# Shaping a nanobody against an HNH endonuclease

The target is an HNH endonuclease from Bacteroidota, or possibly one domain of it. The site spans helices and loops, mixing aromatic and aliphatic side chains with charged ones.

Target sequence: MRKGISAKLKQQIALRANFRCEYCLLPDKVSFYNFHIDHIRSLKHGGSSEVDNLAYCCPDCNHFKGTDIGSYTIDDELVRFFNPRIELWKDNFEIINGLILSKTDIAKVTEQIFKFNDVDRVIFRIELIKLGLY

Starting nanobody (VHH): EVQLVESGGGVVQPGGSLRLSCAASGSIFIIRVMAWYRQAPGKQRELVALILGGDITESADSVKGRFTISRVNAKDTVYLQMNSLRPEDTALYYCYMRILRRDGTAVYWGQGTLVTVSS

Predicted complex (target, then binder):
């Protein structure tokens, strides 16, 4: 029988993430919605519920990721998504004027599938930057 | 489709109070921002207050200390508590939300609720 993620574990994961989405860095305090605990390798694909497979995730990233674990590059190579447990965000992404720019193939497929740079998301990050909140 | 419905406007004496409310209904994925704007005759529409999340707010200098934007348990409803009202607060007050729907982002405005401050 699979256990749900306890309130204590959710707090641990949120604290580990410094209360930011570990994919797009959105702080949870600017969201009207509770953040999710994301299975980095989704349960559909055999992922565990152990802390090394869990990420703190905003509603947008959770929605767009779904149960996916990777996608194809422009050169038709299958590449997995960015994994915040084993990779450094700064090695894969860069923030410029509200845009999240991708530095690697892993970052590129992640950015595209998660839709980091949909117009609404970029506008919101620009607003937050002006307020000192992103 | 999304609709914003305002209520709470009316006529009040200087120094009085009013509480405006606005509720969003329809196909909503994520609300980004909730705000109140106002427009007095012959003036441009101006921001009164905005709210992000549960506890991050900004207000126009002209209303600081007198008006408070808030939401309670409902994520699709926003309030504006207006205290110490002055005649210059007379305006049509508009609810504003920026809402992400599955097929894109849109700005929504309520139809406005009139606040008149007069003796």
């Amino acid at each position: 029988m699979r256990k749900g993620i306890s309130a204590k574990l959710k707090q641990q994961i949120a604290l580990r993430a410094n209360f930011r989405c570990e994919y797009c860095l959105l702080p949870d305090k600017v969201s009207f919605y509770n953040f999710h605990i994301d299975h980095i390798r989704s349960l559909k694909h055999g992922g565990s519920s152990e802390v090394d497979n869990l990420a703190y995730c905003c509603p947008d990233c959770n929605h767009f990721k779904g149960t996916d674990i990777g996608s194809y590059t422009i050169d038709d190579e299958l590449v997995r998504f960015f994994n915040p447990r084993i990779e450094l965000w700064k090695d894969n992404f860069e923030i410029i004027n509200g845009l999240i720019l991708s530095k690697t193939d892993i970052a590129k497929v992640t950015e595209q599938i998660f839709k980091f740079n949909d117009v609404d998301r970029v506008i919101f990050r620009i607003e937050l930057i002006k307020l000192g909140l992103y | 489709e999304v609709q914003l419905v305002e209520s709470g406007g009316g006529v009040v004496q200087p120094g009085g109070s009013l509480r405006l409310s606005c509720a969003a209904s329809g196909s909503i994925f994520i609300i980004r921002v909730m705000a109140w704007y106002r427009q007095a005759p012959g003036k441009q529409r101006e921001l009164v207050a905005l709210i992000l999340g549960g506890d991050i707010t900004e207000s126009a200098d002209s209303v600081k200390g007198r008006f408070t934007i808030s939401r309670v348990n409902a994520k699709d409803t926003v309030y504006l508590q207006m205290n110490s009202l002055r005649p210059e607060d007379t305006a049509l007050y508009y609810c504003y939300m920026r809402i992400l729907r599955r097929d894109g982002t849109a700005v929504y405005w309520g139809q406005g609720t009139l606040v008149t401050v007069s003796s």

All structures here are computed, and each mutation's effect is inferred from a model's assessment of the interface, not measured. Numbering runs sequentially along each chain, without an antibody scheme. Mutations are always in the binder, and each candidate is made from and compared with the reference, the best design so far.

## CDR1 and CDR2 beside the target's aromatic loop

The first candidate is I28L+I30V+G54E. Binder I30 rests against target Y33, P59 and D60, while I28 only grazes target Y33 and G54 grazes target K29. It scores far below the reference, and the model cannot place it reliably. Shortening I30 may loosen useful packing, but any of the mutations could be responsible.

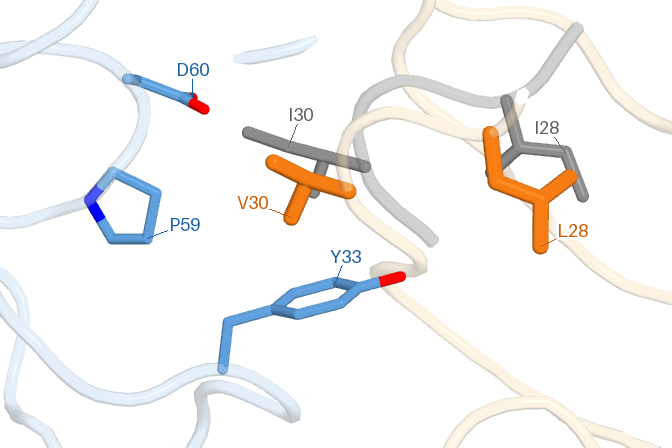
Binder I30V and I28L near target Y33, P59 and D60, with old side chains gray, new ones orange and target residues blue. Each close-up shows one of several predicted models, with close polar atoms joined by dashes; only those that persist from model to model count as bonds in the text.

I28M+I51F changes residues with only glancing contacts, I28 to target Y33 and I51 to target F32. Predicted binding is much weaker, with no dependable binding geometry. Phenylalanine may be too bulky at 51, although its effect cannot be separated from that of I28M.

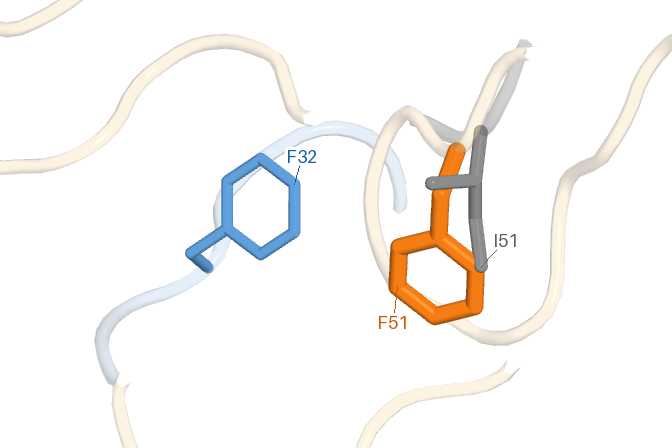
Binder I51F beside target F32.

I51A alone trims that same CDR2 neighbor of target F32. This candidate scores below the reference, and its placement is uncertain. So light a contact hardly explains the loss; isoleucine may instead support the shape of the binder's own loop.

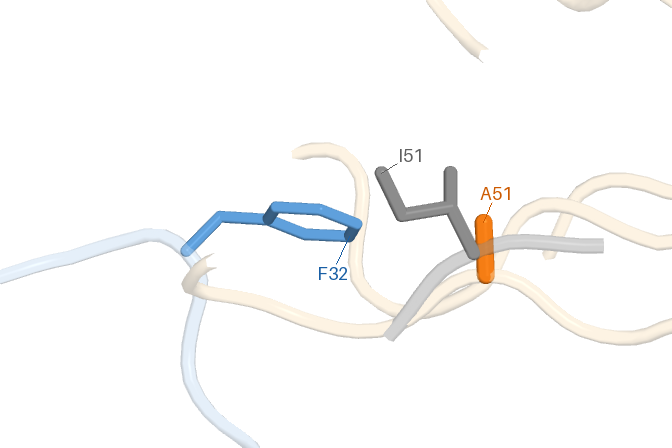
Binder I51A beside target F32.

Next comes I51M+G53A+G54A. Binder I51 lies near target F32, G53 skims target K29 through F32, and G54 brushes target K29. The result falls far below the reference and yields no convincing complex. Glycine allows tight turns and close backbone approaches that alanine may obstruct, though I51M could also contribute.

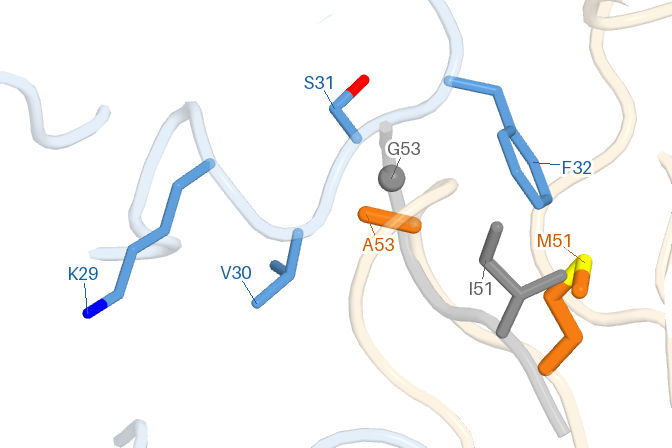
Binder G53A and I51M alongside target K29, V30, S31 and F32.

## CDR1 and CDR3 around the target's aspartates

R32Y replaces a CDR1 arginine that forms salt bridges with target D60 and D120 and packs against D120 and F124, while sitting near the target's positive R121. The candidate is predicted to bind more weakly and has no reliable pose. A rigid, neutral ring probably fits poorly between these acidic groups.

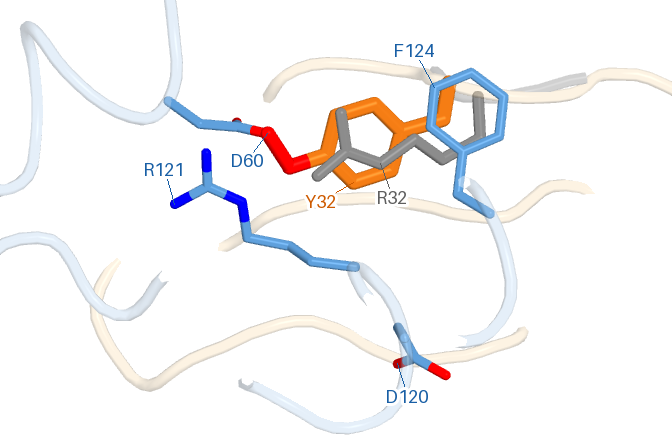
Binder R32Y among target D60, D120, R121 and F124.

A106G removes a methyl group from a CDR3 residue with no persistent target contact. It scores above the reference and is carried forward. The glycine makes no steady contact either, so direct interactions do not explain the gain. Extra backbone freedom may help CDR3 settle.

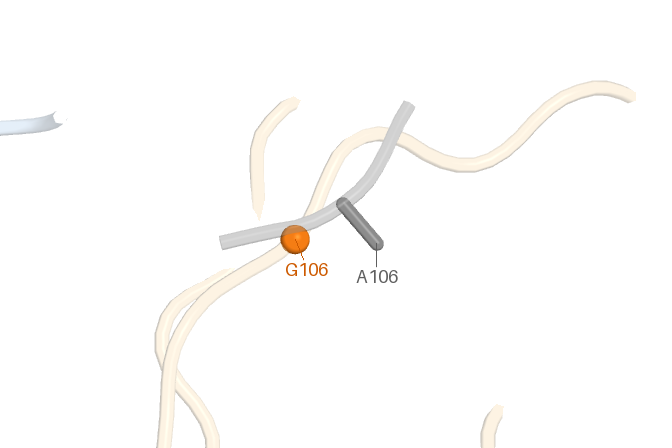
Binder A106G, with no target residue near enough to show.

F29L exchanges the CDR1 ring lying against target H63 for a branched aliphatic group. Predicted binding is essentially unchanged, so the reference keeps F29. Leucine still meets H63. Binder L100 gains packing with target H63 and F64, and binder R98 with target I123, while binder R32 loses its bridge to D120. An aromatic ring appears unnecessary at 29.

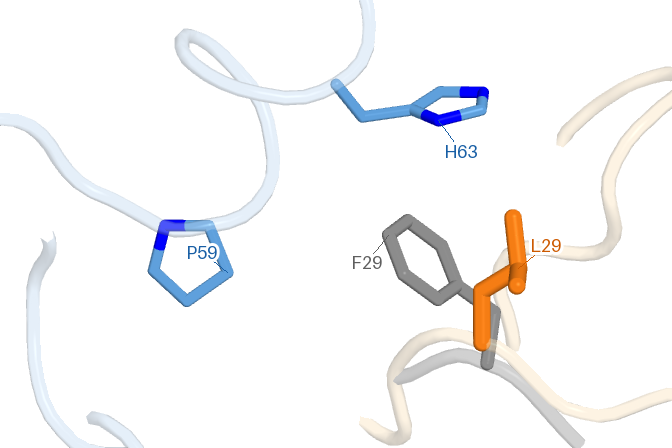
Binder F29L near target P59 and H63.

## The CDR2 edge and the contacts to target D120

I56R puts a charge where a CDR2 isoleucine nestles against target K29 and L133. The candidate scores far below the reference, without a trustworthy pose. Arginine plausibly suits neither the positive lysine nor the nonpolar leucine.

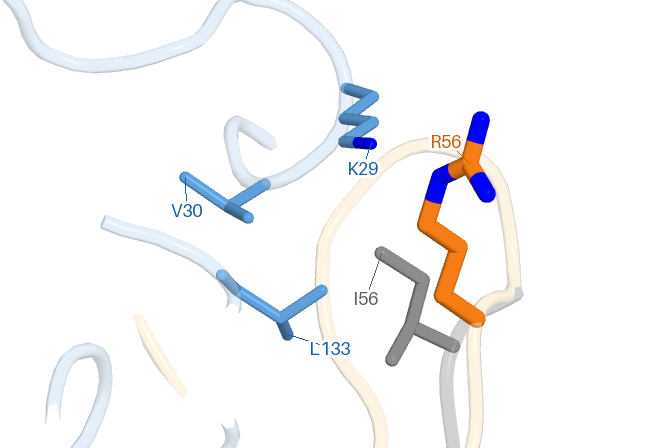
Binder I56R near target K29, V30 and L133.

R32S+G53A alters both the arginine bridging target D60 and D120 and a glycine whose backbone, in this reference, hydrogen-bonds to the backbone of target V30. Binding is predicted to be much weaker, and the complex is poorly defined. Serine may be too short to reach the aspartates, or alanine may disturb the backbone pairing.

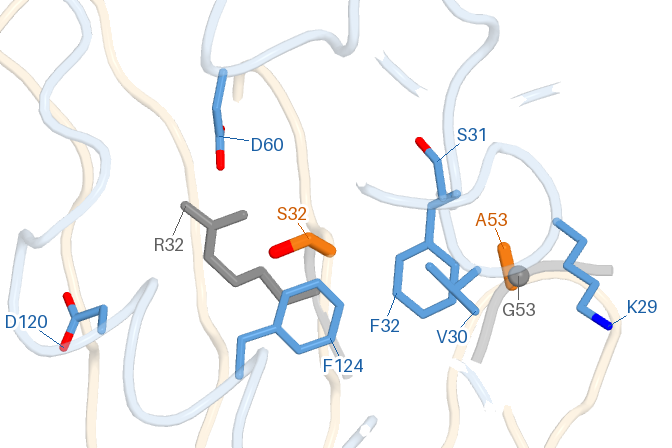
Binder R32S and G53A with target K29 through F32, D60, D120 and F124.

In I56F+T105I, the original isoleucine touches target K29 and L133, and the CDR3 threonine packs against and hydrogen-bonds to target D120. This pair lands far below the reference. Binder F56 meets target L131 and L133 but leaves K29, and binder E58 loses its contact with L131. Binder I105 still touches D120, without the hydrogen bond. Either the rearranged edge or the missing bond could account for the drop.

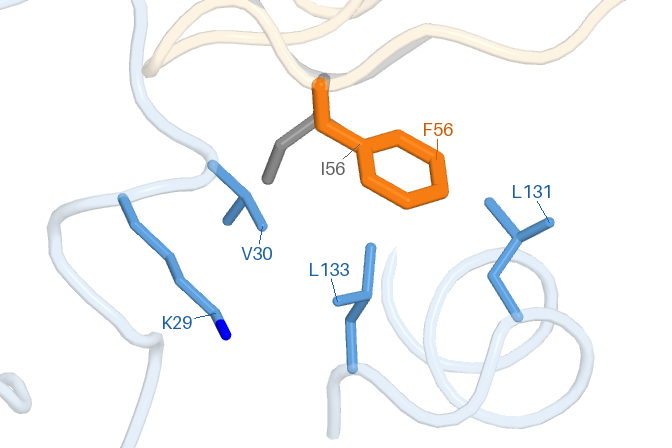
Binder I56F among target K29, V30, L131 and L133.

## The helix bearing target F124

R98K keeps the positive charge of a CDR3 residue that forms salt bridges with target D120 and E127. The candidate is predicted to bind far more weakly. Lysine makes neither bridge and merely brushes target I123. Charge alone seems insufficient, perhaps because lysine lacks arginine's broad, flat end.

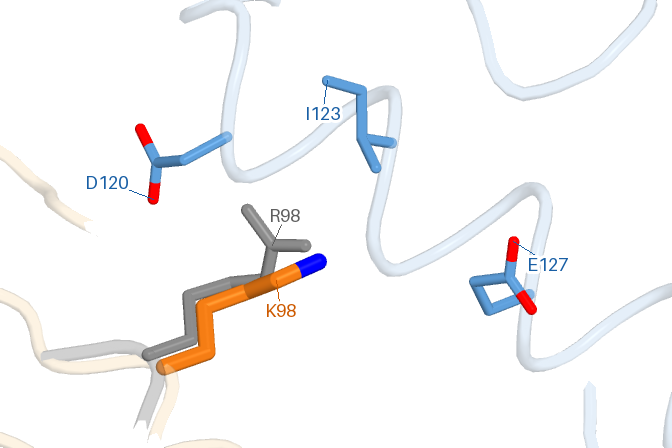
Binder R98K near target D120, I123 and E127.

V33Y enlarges a CDR1 residue that leans on target F124. It scores about level with the reference and is not kept. The tyrosine retains F124 and adds packing and a hydrogen bond with target E127, while binder L52 also reaches F124. Added contacts need not improve a prediction, possibly because fitting a larger group has its own cost.

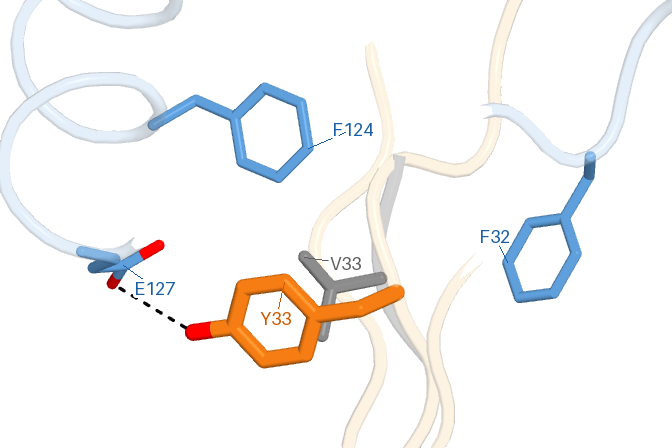
Binder V33Y with target F32, F124 and E127.

R32N+V33E changes neighbors that both touch target F124, with R32 also bridging target D60 and D120 close to R121. The candidate scores far above the reference and replaces it. Binder N32 hydrogen-bonds to D60, and both new residues pack against F124, as binder L52 and R98 now do. R98 also gains a hydrogen bond to the D120 backbone and gives up its bridge to target E127.

Asparagine may relieve repulsion from R121 while keeping a polar link that tyrosine or serine might not supply. Binder E33, however, sits near the like-charged E127, and neither mutation is tested alone, so the gain belongs to the pair.

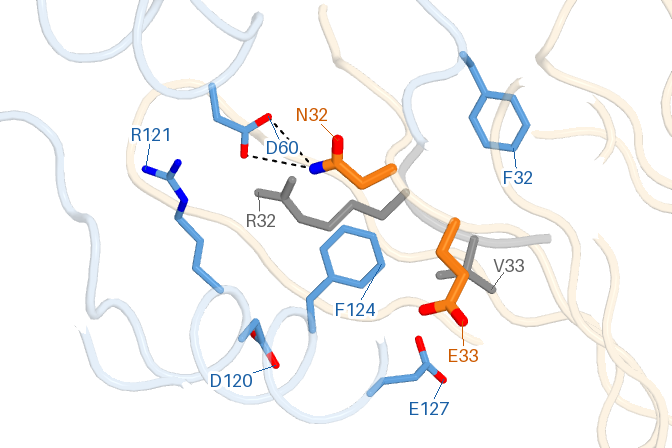
Binder R32N and V33E with target F32, D60, D120, R121, F124 and E127.

## Packing across the three CDRs

F29W+R98Y+T105L follows. In the current reference, binder F29 just reaches target Y33, and T105 lies against target R121. Binder R98 holds target D120 by a salt bridge and a hydrogen bond to its backbone, and also touches F124. The candidate is predicted to bind more tightly and becomes the reference.

Binder W29 now rests on target H63, Y98 on target D120 and F124, and L105 on target F64, D118 and R121. Binder L50 picks up target E127, while N32 leaves F124. Broader packing plausibly outweighs the lost salt bridge, with tyrosine offering a flat surface that lysine lacks, but the individual contributions are unknown.

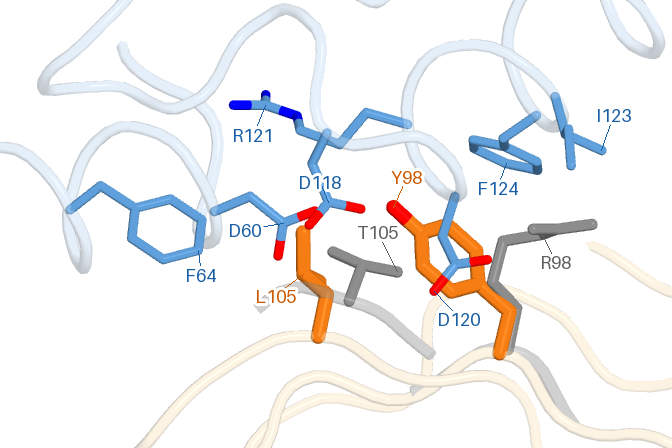
Binder T105L and R98Y with target D60, F64, D118, D120, R121, I123 and F124.

E33I+L52I+L100F touches every CDR. Binder E33 contacts target F124 near E127, L52 contacts target V30 and F124, and L100 sits against target D60, H63 and F64. The candidate scores far below the reference and cannot be placed with confidence. Although it removes a like-charge pairing, altered branching or added bulk may spoil the fit at any of these positions.

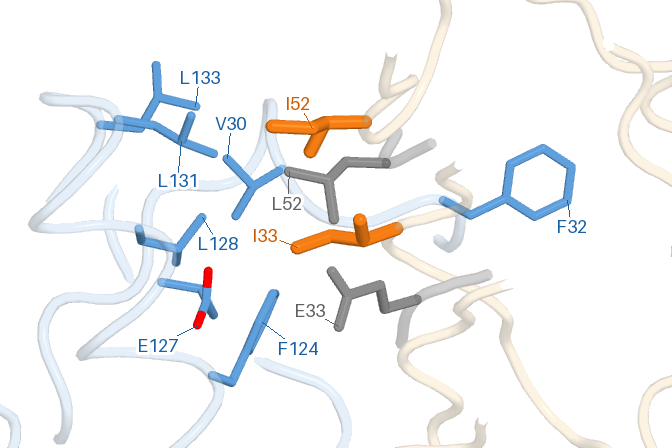
Binder L52I and E33I with target V30, F32, F124, E127, L128, L131 and L133.

## What the target wants from a binder

The best design carries F29W+R32N+V33E+R98Y+T105L+A106G. It is predicted to bind far more tightly than the starting nanobody, with a confidently modelled interface.

Final sequence: EVQLVESGGGVVQPGGSLRLSCAASGSIWIINEMAWYRQAPGKQRELVALILGGDITESADSVKGRFTISRVNAKDTVYLQMNSLRPEDTALYYCYMYILRRDGLGVYWGQGTLVTVSS

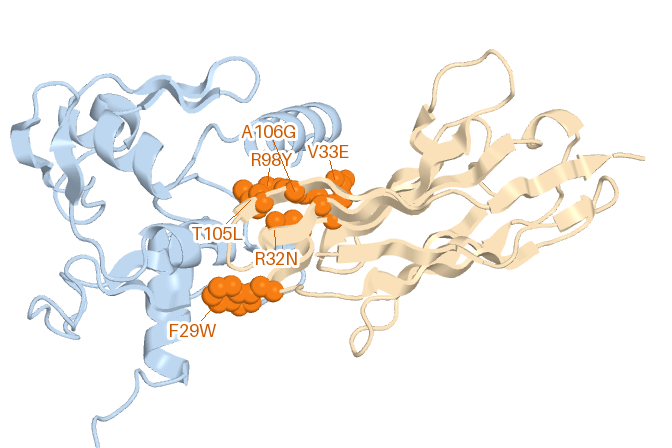
The whole final complex, with the target pale blue, the binder pale orange and side chains that differ from the start as orange spheres.

Along target K29 through Y33, the predictions favor keeping the original close fit. Binder I30 packs against target Y33 and P59, I31 hydrogen-bonds through the backbone to Y33, and both I31 and framework R71 meet target F32. In CDR2, they favor isoleucine at 51, glycine at 53 for backbone pairing, and aliphatic side chains at 52 and 56.

Around target D60, D120 and F124, they favor a neutral hydrogen-bonding asparagine at binder 32 together with glutamate at 33. Tryptophan at 29, tyrosine at 98 and leucine at 105 are favored as a set, with binder L100 covering target H63 and F64, and glycine at 106 helping without a steady contact.

The predictions argue most directly against I51A, R32Y, I56R and R98K, each tested alone. Replacing the CDR2 glycines, or placing phenylalanine at 51, 56 or 100, also looks unfavorable, though that evidence comes only from combined mutations.